# Reviewing nanobody edits against a Pontiella cupin

The target is a cupin type-2 domain-containing protein from Pontiella, possibly a single domain of it. Its site combines a loop of proline, alanine, leucine and polar residues with side chains from nearby strands. A binder must cover the greasy patches without stranding polar groups that would otherwise bond to water. All structures and binding changes here are computational predictions, not observations.

Target: MDIYNVENGETVFDQDGCVGTRLYEAAGCEYVHLAIAPGGGIPEHALPLAVSFYVLEGRGRCTVSGAECEVSAGEMVECPPNEPRGWRNESAETLQVLVIKRAANRAGHELR

Starting nanobody: EVQLVESGGGLVQAGGSLRLSCVASGITNGLNYAAWYRQPPGNERDWVATIYDDVTVYADSVKGRFTVSRDNAKNTLYLQMNSLEPEDTATYYCWDIRTRIWGQGTLVTVSS

Predicted starting complex, target first:
Amino acid sequence: MDIYNVENGETVFDQDGCVGTRLYEAAGCEYVHLAIAPGGGIPEHALPLAVSFYVLEGRGRCTVSGAECEVSAGEMVECPPNEPRGWRNESAETLQVLVIKRAANRAGHELR
Amino acid sequence: EVQLVESGGGLVQAGGSLRLSCVASGITNGLNYAAWYRQPPGNERDWVATIYDDVTVYADSVKGRFTVSRDNAKNTLYLQMNSLEPEDTATYYCWDIRTRIWGQGTLVTVSS
Repeated sequence: MDIYNVENGETVFDQDGCVGTRLYEAAGCEYVHLAIAPGGGIPEHALPLAVSFYVLEGRGRCTVSGAECEVSAGEMVECPPNEPRGWRNESAETLQVLVIKRAANRAGHELR
Repeated sequence: EVQLVESGGGLVQAGGSLRLSCVASGITNGLNYAAWYRQPPGNERDWVATIYDDVTVYADSVKGRFTVSRDNAKNTLYLQMNSLEPEDTATYYCWDIRTRIWGQGTLVTVSS
């Protein structure tokens, strides 16, 4: 049994007030922990992947397909493939988000 | 160390074409997961297009006019811009999706 957490994960980026740590990757899924400092964020962009964002701690402003909403701990946002998504932390606290990227949502990777 | 350098910007008349390049150094596979952004004068940086492995996704405002391609042997990402309009005037940036590193930008000016 392996336990995955931020302390034993691989930091894959540290930019724009956002630190991403890969916790686990297998079978077309990638699990990343985001730590977004106050004032930090992720620029809006589209990917050909479905992405789930589950807020672990804090709150932030999430944009998906032009719709914007504040999302808090214990809440989850689903982002369909090919729709722009982004985050901004306008709070005074660090925002922590679990990101689940599912390659199975690409045309060739749908579950069949 | 990963660096991204854009080039190919310049002045072009409306209806014209330009091809931008983004050369990555420090890795050989960094541009398989990359995006183009643009920042019009006095505005925020807007997402333009994504390349994710062999899949490309475009913002609605450029679809049908802009094409992303890459040359793996040269570690270079391209943005072919056709039917340019004055509204396409911006500094264009390349962004590596995995490392979140930005290029320095290249200016495109489209005159009427």

Numbering is sequential along each chain, with no antibody scheme. At the start, the binder's framework residues Y37, W47 and W102, together with CDR2 and CDR3, surround the target's P43–L49 stretch. Each design edits the template, meaning the best binder so far, and is compared with it.

## I97→L

The binder's I97, in CDR3, rests against target L47. Predicted affinity for the I97→L variant is higher than the template's. Leucine touches the same residue, so the contacts do not explain the gain, though branching farther from the backbone may improve the fit. This design becomes the template.

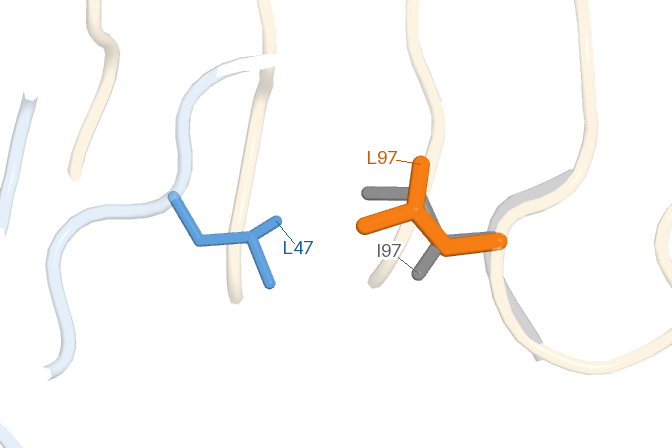
I97→L beside target L47, with the old side chain gray, the new one orange and target residues blue. Here and below, any dashes link polar atoms that lie close in one sampled model; the text follows the consensus of the predictions, so the two can differ.

## V57→I + R100→H

In the binder, V57 of CDR2 touches target P48 and N82. R100 of CDR3 lies on target F13 and Q15, and in the starting design is near the target's positive K101. Following both edits, computed affinity increases.

I57 also reaches target A46 and L47, H100 adds target I42, and the binder's L97 picks up target H45. A longer aliphatic group and a compact, mostly neutral ring plausibly fit more closely, but their contributions cannot be separated. Both are carried forward.

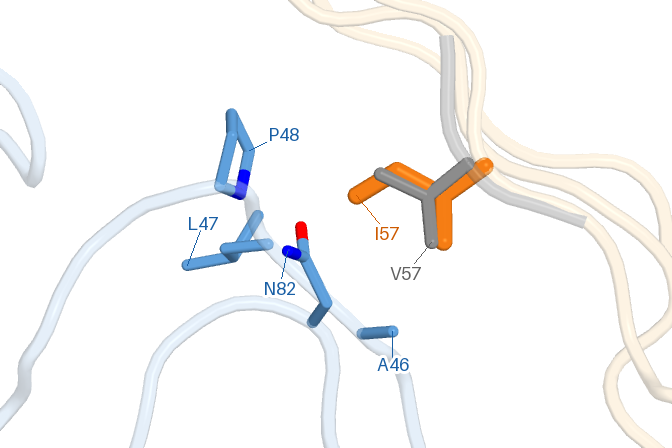
V57→I among target A46, L47, P48 and N82.

## Y52→A + I57→D

The binder's Y52, in CDR2, spreads over target L47, P48 and L49, while I57 covers target A46–P48 and N82. Predicted affinity falls sharply for this variant, and no reliable complex emerges. Removing a ring and placing a carboxylate by a largely nonpolar patch could each be costly. The template stands.

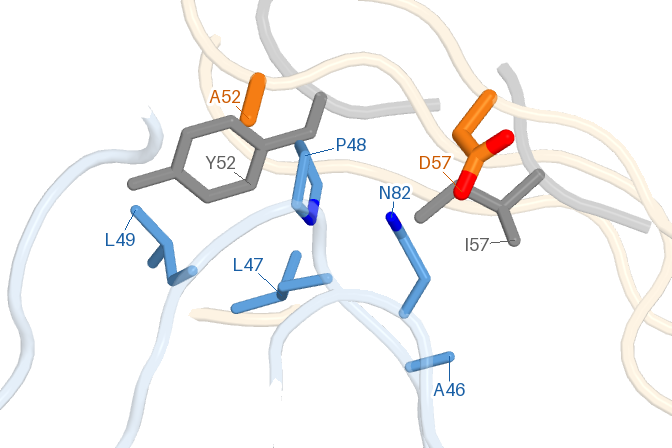
Y52→A + I57→D with target A46, L47, P48, L49 and N82.

## T50→W

The binder's T50, in CDR2, sits against target A46 and hydrogen-bonds to its backbone. With tryptophan, the modelled interaction is greatly weakened and the binder's placement becomes uncertain. An indole is probably too large for a spot so near the target's main chain. Threonine stays.

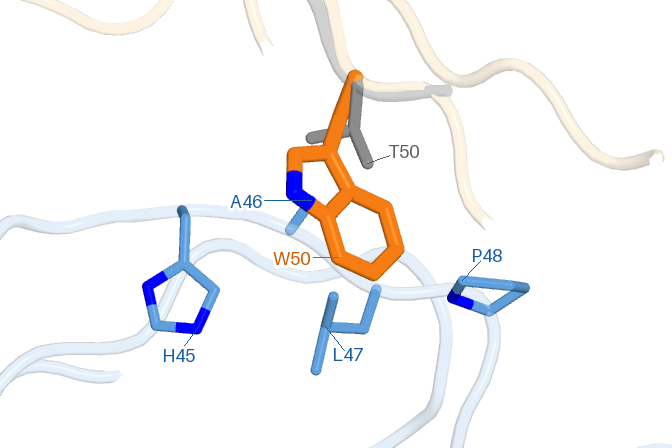
T50→W laid onto the earlier pose, beside target H45, A46, L47 and P48.

## Y52→R + I101→M

Binder Y52 covers target L47–L49, whereas I101 in CDR3 only grazes target Q15. Adding these edits should make binding much weaker, and the model finds no convincing pose. A flexible, charged arginine seems a poor partner for leucine and proline, although methionine may share the blame. Neither is kept.

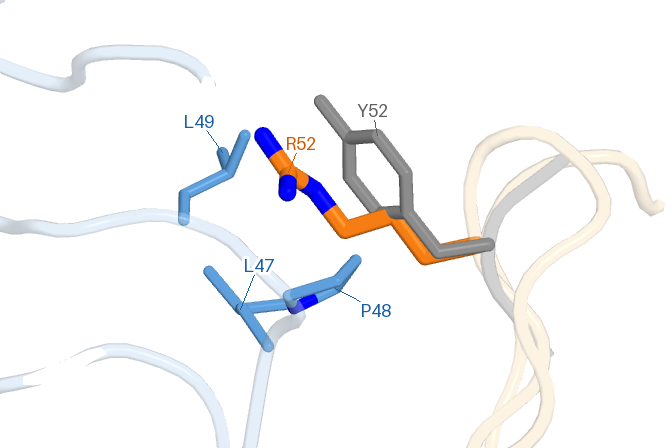
Y52→R laid onto the earlier pose, near target L47, P48 and L49.

## Y52→M + W95→L

Two binder rings are replaced: Y52 on target L47–L49, and W95 of CDR3 on target P43 and H45. Predicted binding is far weaker, with no dependable pose. Both replacements are hydrophobic, which suggests that at least one position also needs the breadth of a ring. The template is unchanged.

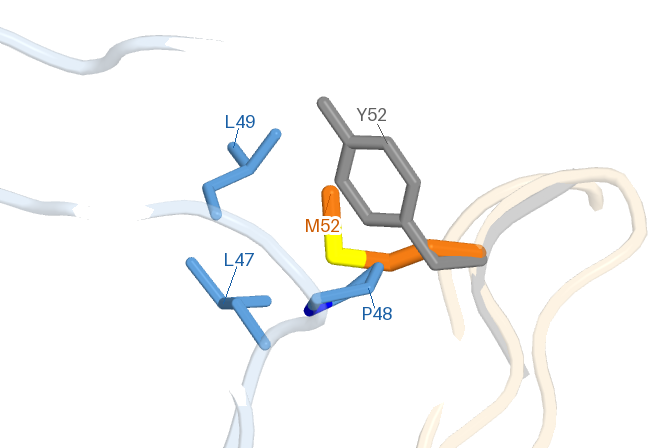
Y52→M laid onto the earlier pose, near target L47, P48 and L49.

## T50→R

Arginine replaces the binder threonine that bonds to the backbone of target A46. Computed affinity is much lower than the template's, and the complex cannot be placed with confidence. Arginine can donate hydrogen bonds, but its length probably leaves it no room to do so here. The edit is dropped.

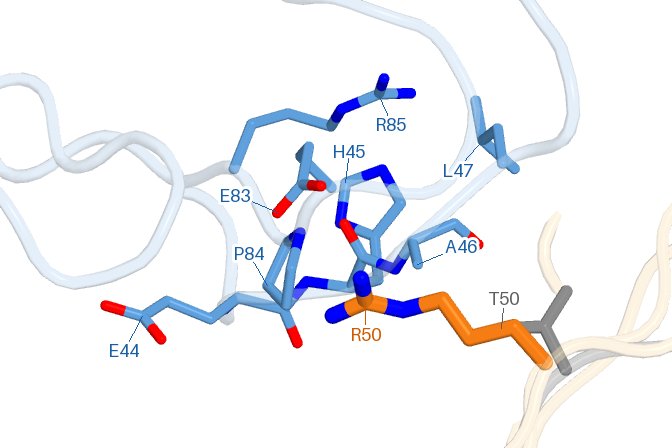
T50→R laid onto the earlier pose, among target E44–L47 and E83–R85.

## Y52→M + L97→Y

Binder Y52 lies across target L47–L49, and L97 touches target H45 and L47. After these edits, predicted affinity decreases steeply, leaving no trustworthy pose. A ring at 97 does not appear to make up for the one lost at 52, and may itself crowd the loop. The template holds.

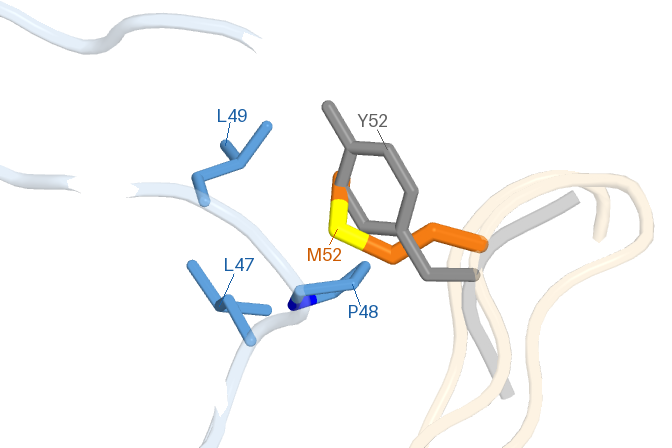
Y52→M beside target L47, P48 and L49.

## N29→G

The binder's N29, in CDR1, has no persistent contact with the target. For N29→G, predicted affinity stays about level. Glycine makes no steady contact either, consistent with a position outside the interface. The template keeps asparagine.

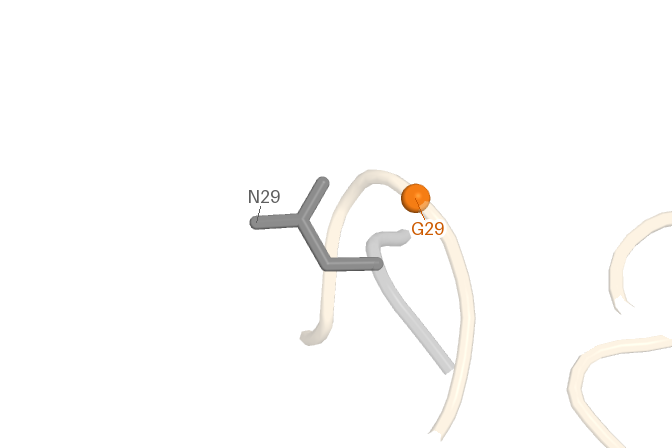
N29→G, with no target residue close enough to draw.

## T50→I + Y52→G

Binder T50 bonds to the backbone of target A46, and Y52 covers target L47–L49. In this variant the modelled interaction is severely weakened, and no pose is convincing. Isoleucine lacks threonine's hydroxyl and glycine removes the ring, so either could undo CDR2's hold. Both are discarded.

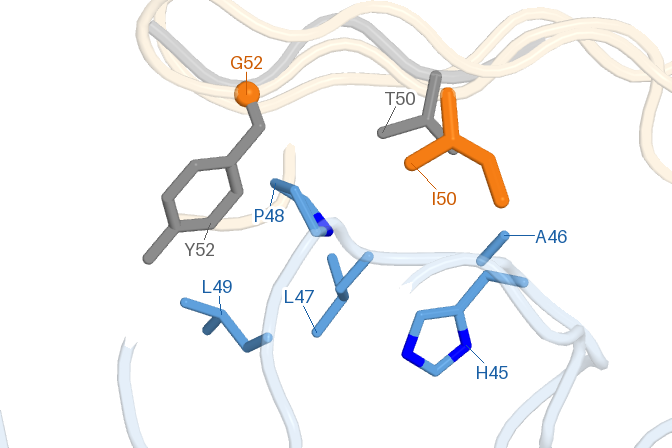
T50→I + Y52→G laid onto the earlier pose, along target H45–L49.

## I57→V + I101→V

Binder I57 contacts target A46–P48 and N82, while I101 brushes target Q15. Shortening both is expected to make binding weaker.

V101 still brushes target Q15, but V57 no longer reaches target A46 or L47. The binder also loses L97's contact with target H45 and H100's with target I42. These are the contacts that arrived with V57→I + R100→H, which points toward position 57 without isolating it. Both isoleucines remain.

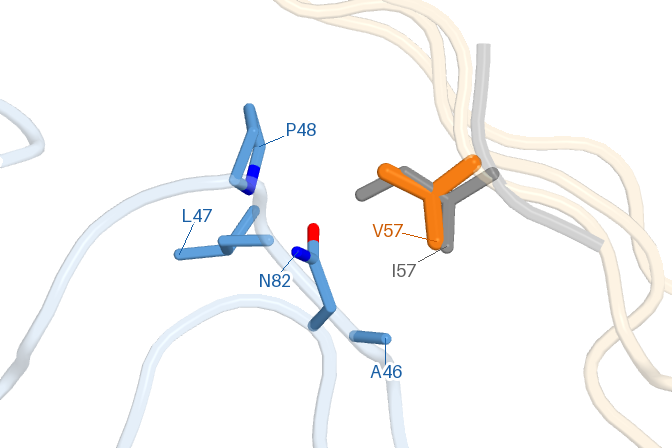
I57→V among target A46, L47, P48 and N82.

## V55→I + T99→D

The binder's V55, in CDR2, touches target P48, and T99, in CDR3, skims target V12, F13 and Q15. Binding after these edits is predicted to be much weaker.

I55 keeps its contact, while D99 has no steady partner. Binder W95 trades target P43 and H45 for F13, binder Y37 leaves target P43, and binder H100 meets target V12 and bonds to its backbone. The new strand contacts apparently cannot repay the looser grip on the loop. Neither edit is retained.

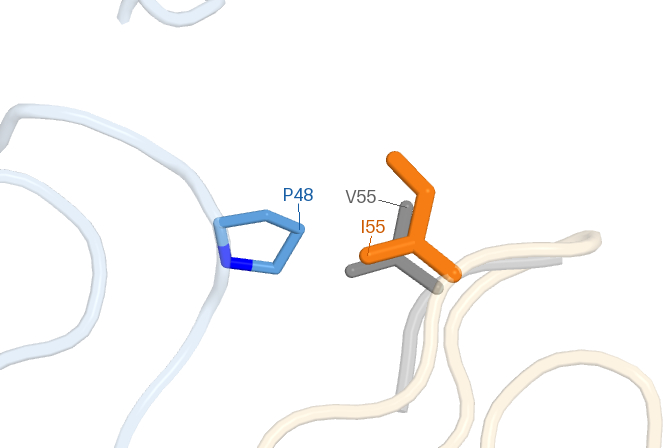
V55→I beside target P48.

## T50→D + R98→S

Binder T50 holds the backbone of target A46, and R98 in CDR3 lightly touches target V12 and F13. Predicted affinity for this variant is similar to the template's.

D50 preserves the backbone bond and adds contact with target H45, which binder W47 loses. S98 stays peripheral. Aspartate is probably tolerated because, like threonine, it is short and can accept a hydrogen bond. With no clear gain, the template stays.

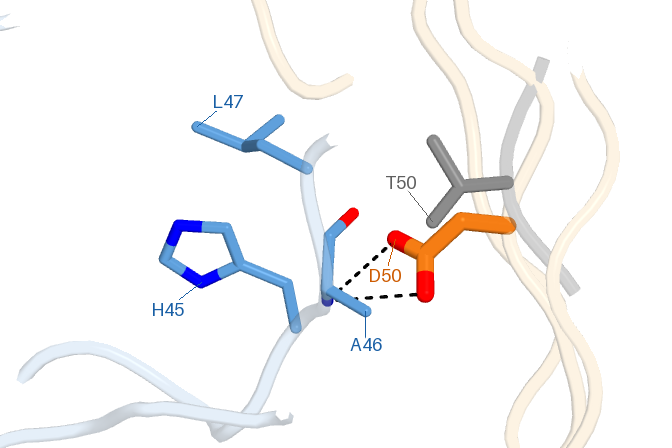
T50→D beside target H45, A46 and L47.

## R98→K + T99→M

Binder R98 and T99 both graze target V12 and F13, and T99 also brushes target Q15. Following the two edits, computed affinity decreases greatly.

The pose shifts: K98 forms a salt bridge with target E25, M99 finds no lasting contact, and binder H100 meets target V12. Binder Y37 loses target P43 and its backbone bond to target E44, while binder W47 loses target P84. The salt bridge seems poor compensation for these framework contacts, and the pair is set aside.

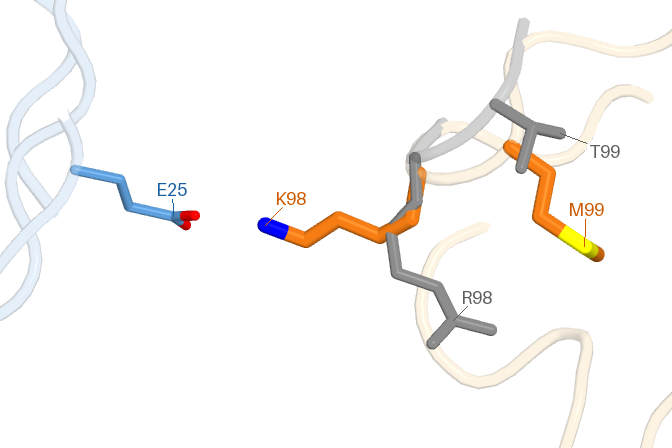
R98→K + T99→M with target E25, the old binder laid onto the new pose.

## T50→M + Y52→I

The binder's T50 meets target A46, and its Y52 lies over target L47–L49. For this pair, predicted affinity falls a long way and no credible pose remains. Methionine is longer and less polar than threonine, and isoleucine offers less surface than tyrosine, so either may be responsible. The template is retained.

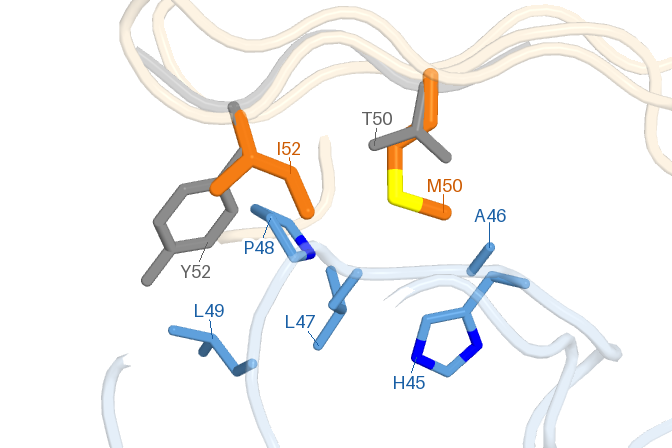
T50→M + Y52→I laid onto the earlier pose, along target H45–L49.

## N29→G + Y33→E

Neither N29 nor Y33, both in the binder's CDR1, touches the target consistently. In this variant the modelled interaction is strengthened. The new residues make no steady contact either, so contacts cannot explain the result. Since N29→G alone changed little, Y33→E is the likelier cause, by itself or together with the glycine. This design becomes the template.

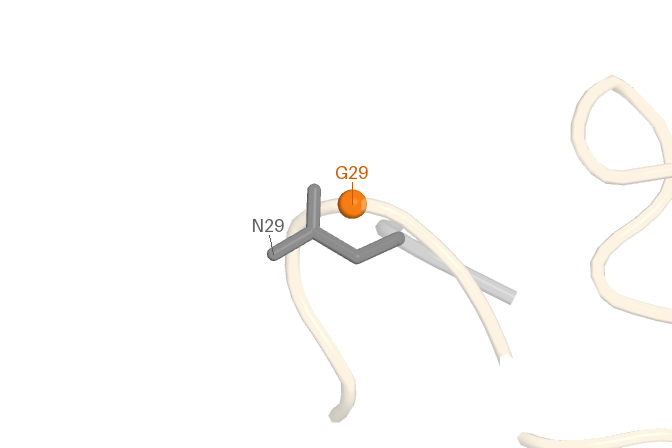
N29→G, with no target residue near enough to show.

## Y52→E + R98→N

Binder Y52 covers target L47–L49, and in this template R98 sits near the target's like-charged R22. Adding these edits should make binding weaker.

E52 touches only target P48, and N98 grazes target V12 and F13. Losing both leucine contacts probably outweighs any relief from charge repulsion. Neither edit is carried forward.

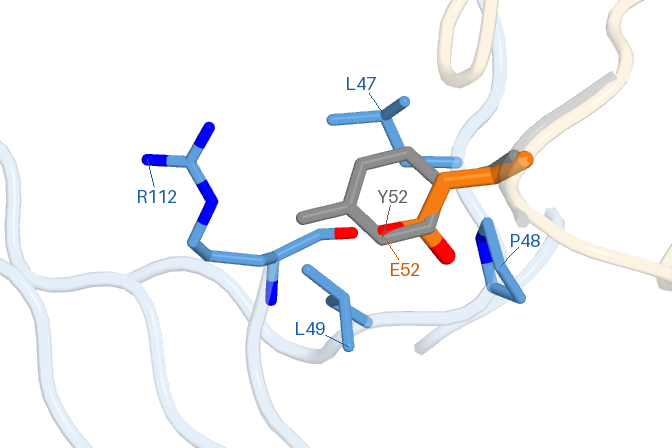
Y52→E with target L47, P48, L49 and R112.

## What this target wants

The best design carries N29→G + Y33→E + V57→I + L97 and H100 from the edits I97→L and R100→H. Its predicted binding is far stronger than the starting nanobody's, and its interface is modelled with confidence.

Final nanobody: EVQLVESGGGLVQAGGSLRLSCVASGITGGLNEAAWYRQPPGNERDWVATIYDDVTIYADSVKGRFTVSRDNAKNTLYLQMNSLEPEDTATYYCWDLRTHIWGQGTLVTVSS

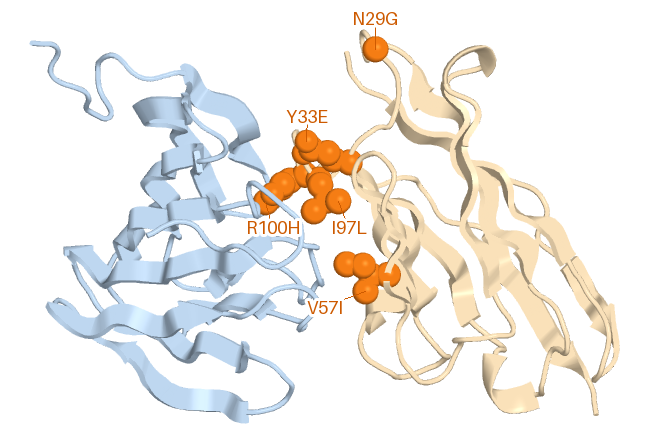
The final complex, with the target pale blue, the binder pale orange and side chains that differ from the start as orange spheres.

The predictions favor a close grip on the target's P43–L49 stretch. Binder Y37 bonds to the backbone of target E44, binder W47 covers target H45, A46 and P84, and binder W95 and W102 meet target P43, with W102 also bonding to target D16. These aromatics look worth preserving, although only W95 was edited.

In CDR2, the predictions favor a short, polar residue at binder position 50, able to bond to the backbone of target A46, and tyrosine at 52 over target L47–L49. Every design lacking that tyrosine fares worse, though each carries another edit too. Isoleucine at 57 and leucine at 97 supply aliphatic packing around target L47, while histidine at 100 suits target F13, Q15 and I42. The CDR1 pair helps for reasons that remain unclear.

The predictions disfavor bulk at binder position 50, nonaromatic residues at 52, and new contacts at the edge of the site that cost the hold on the central loop. Both designs that replace binder T99 disturb that hold, so the position deserves caution despite its light contact with the target.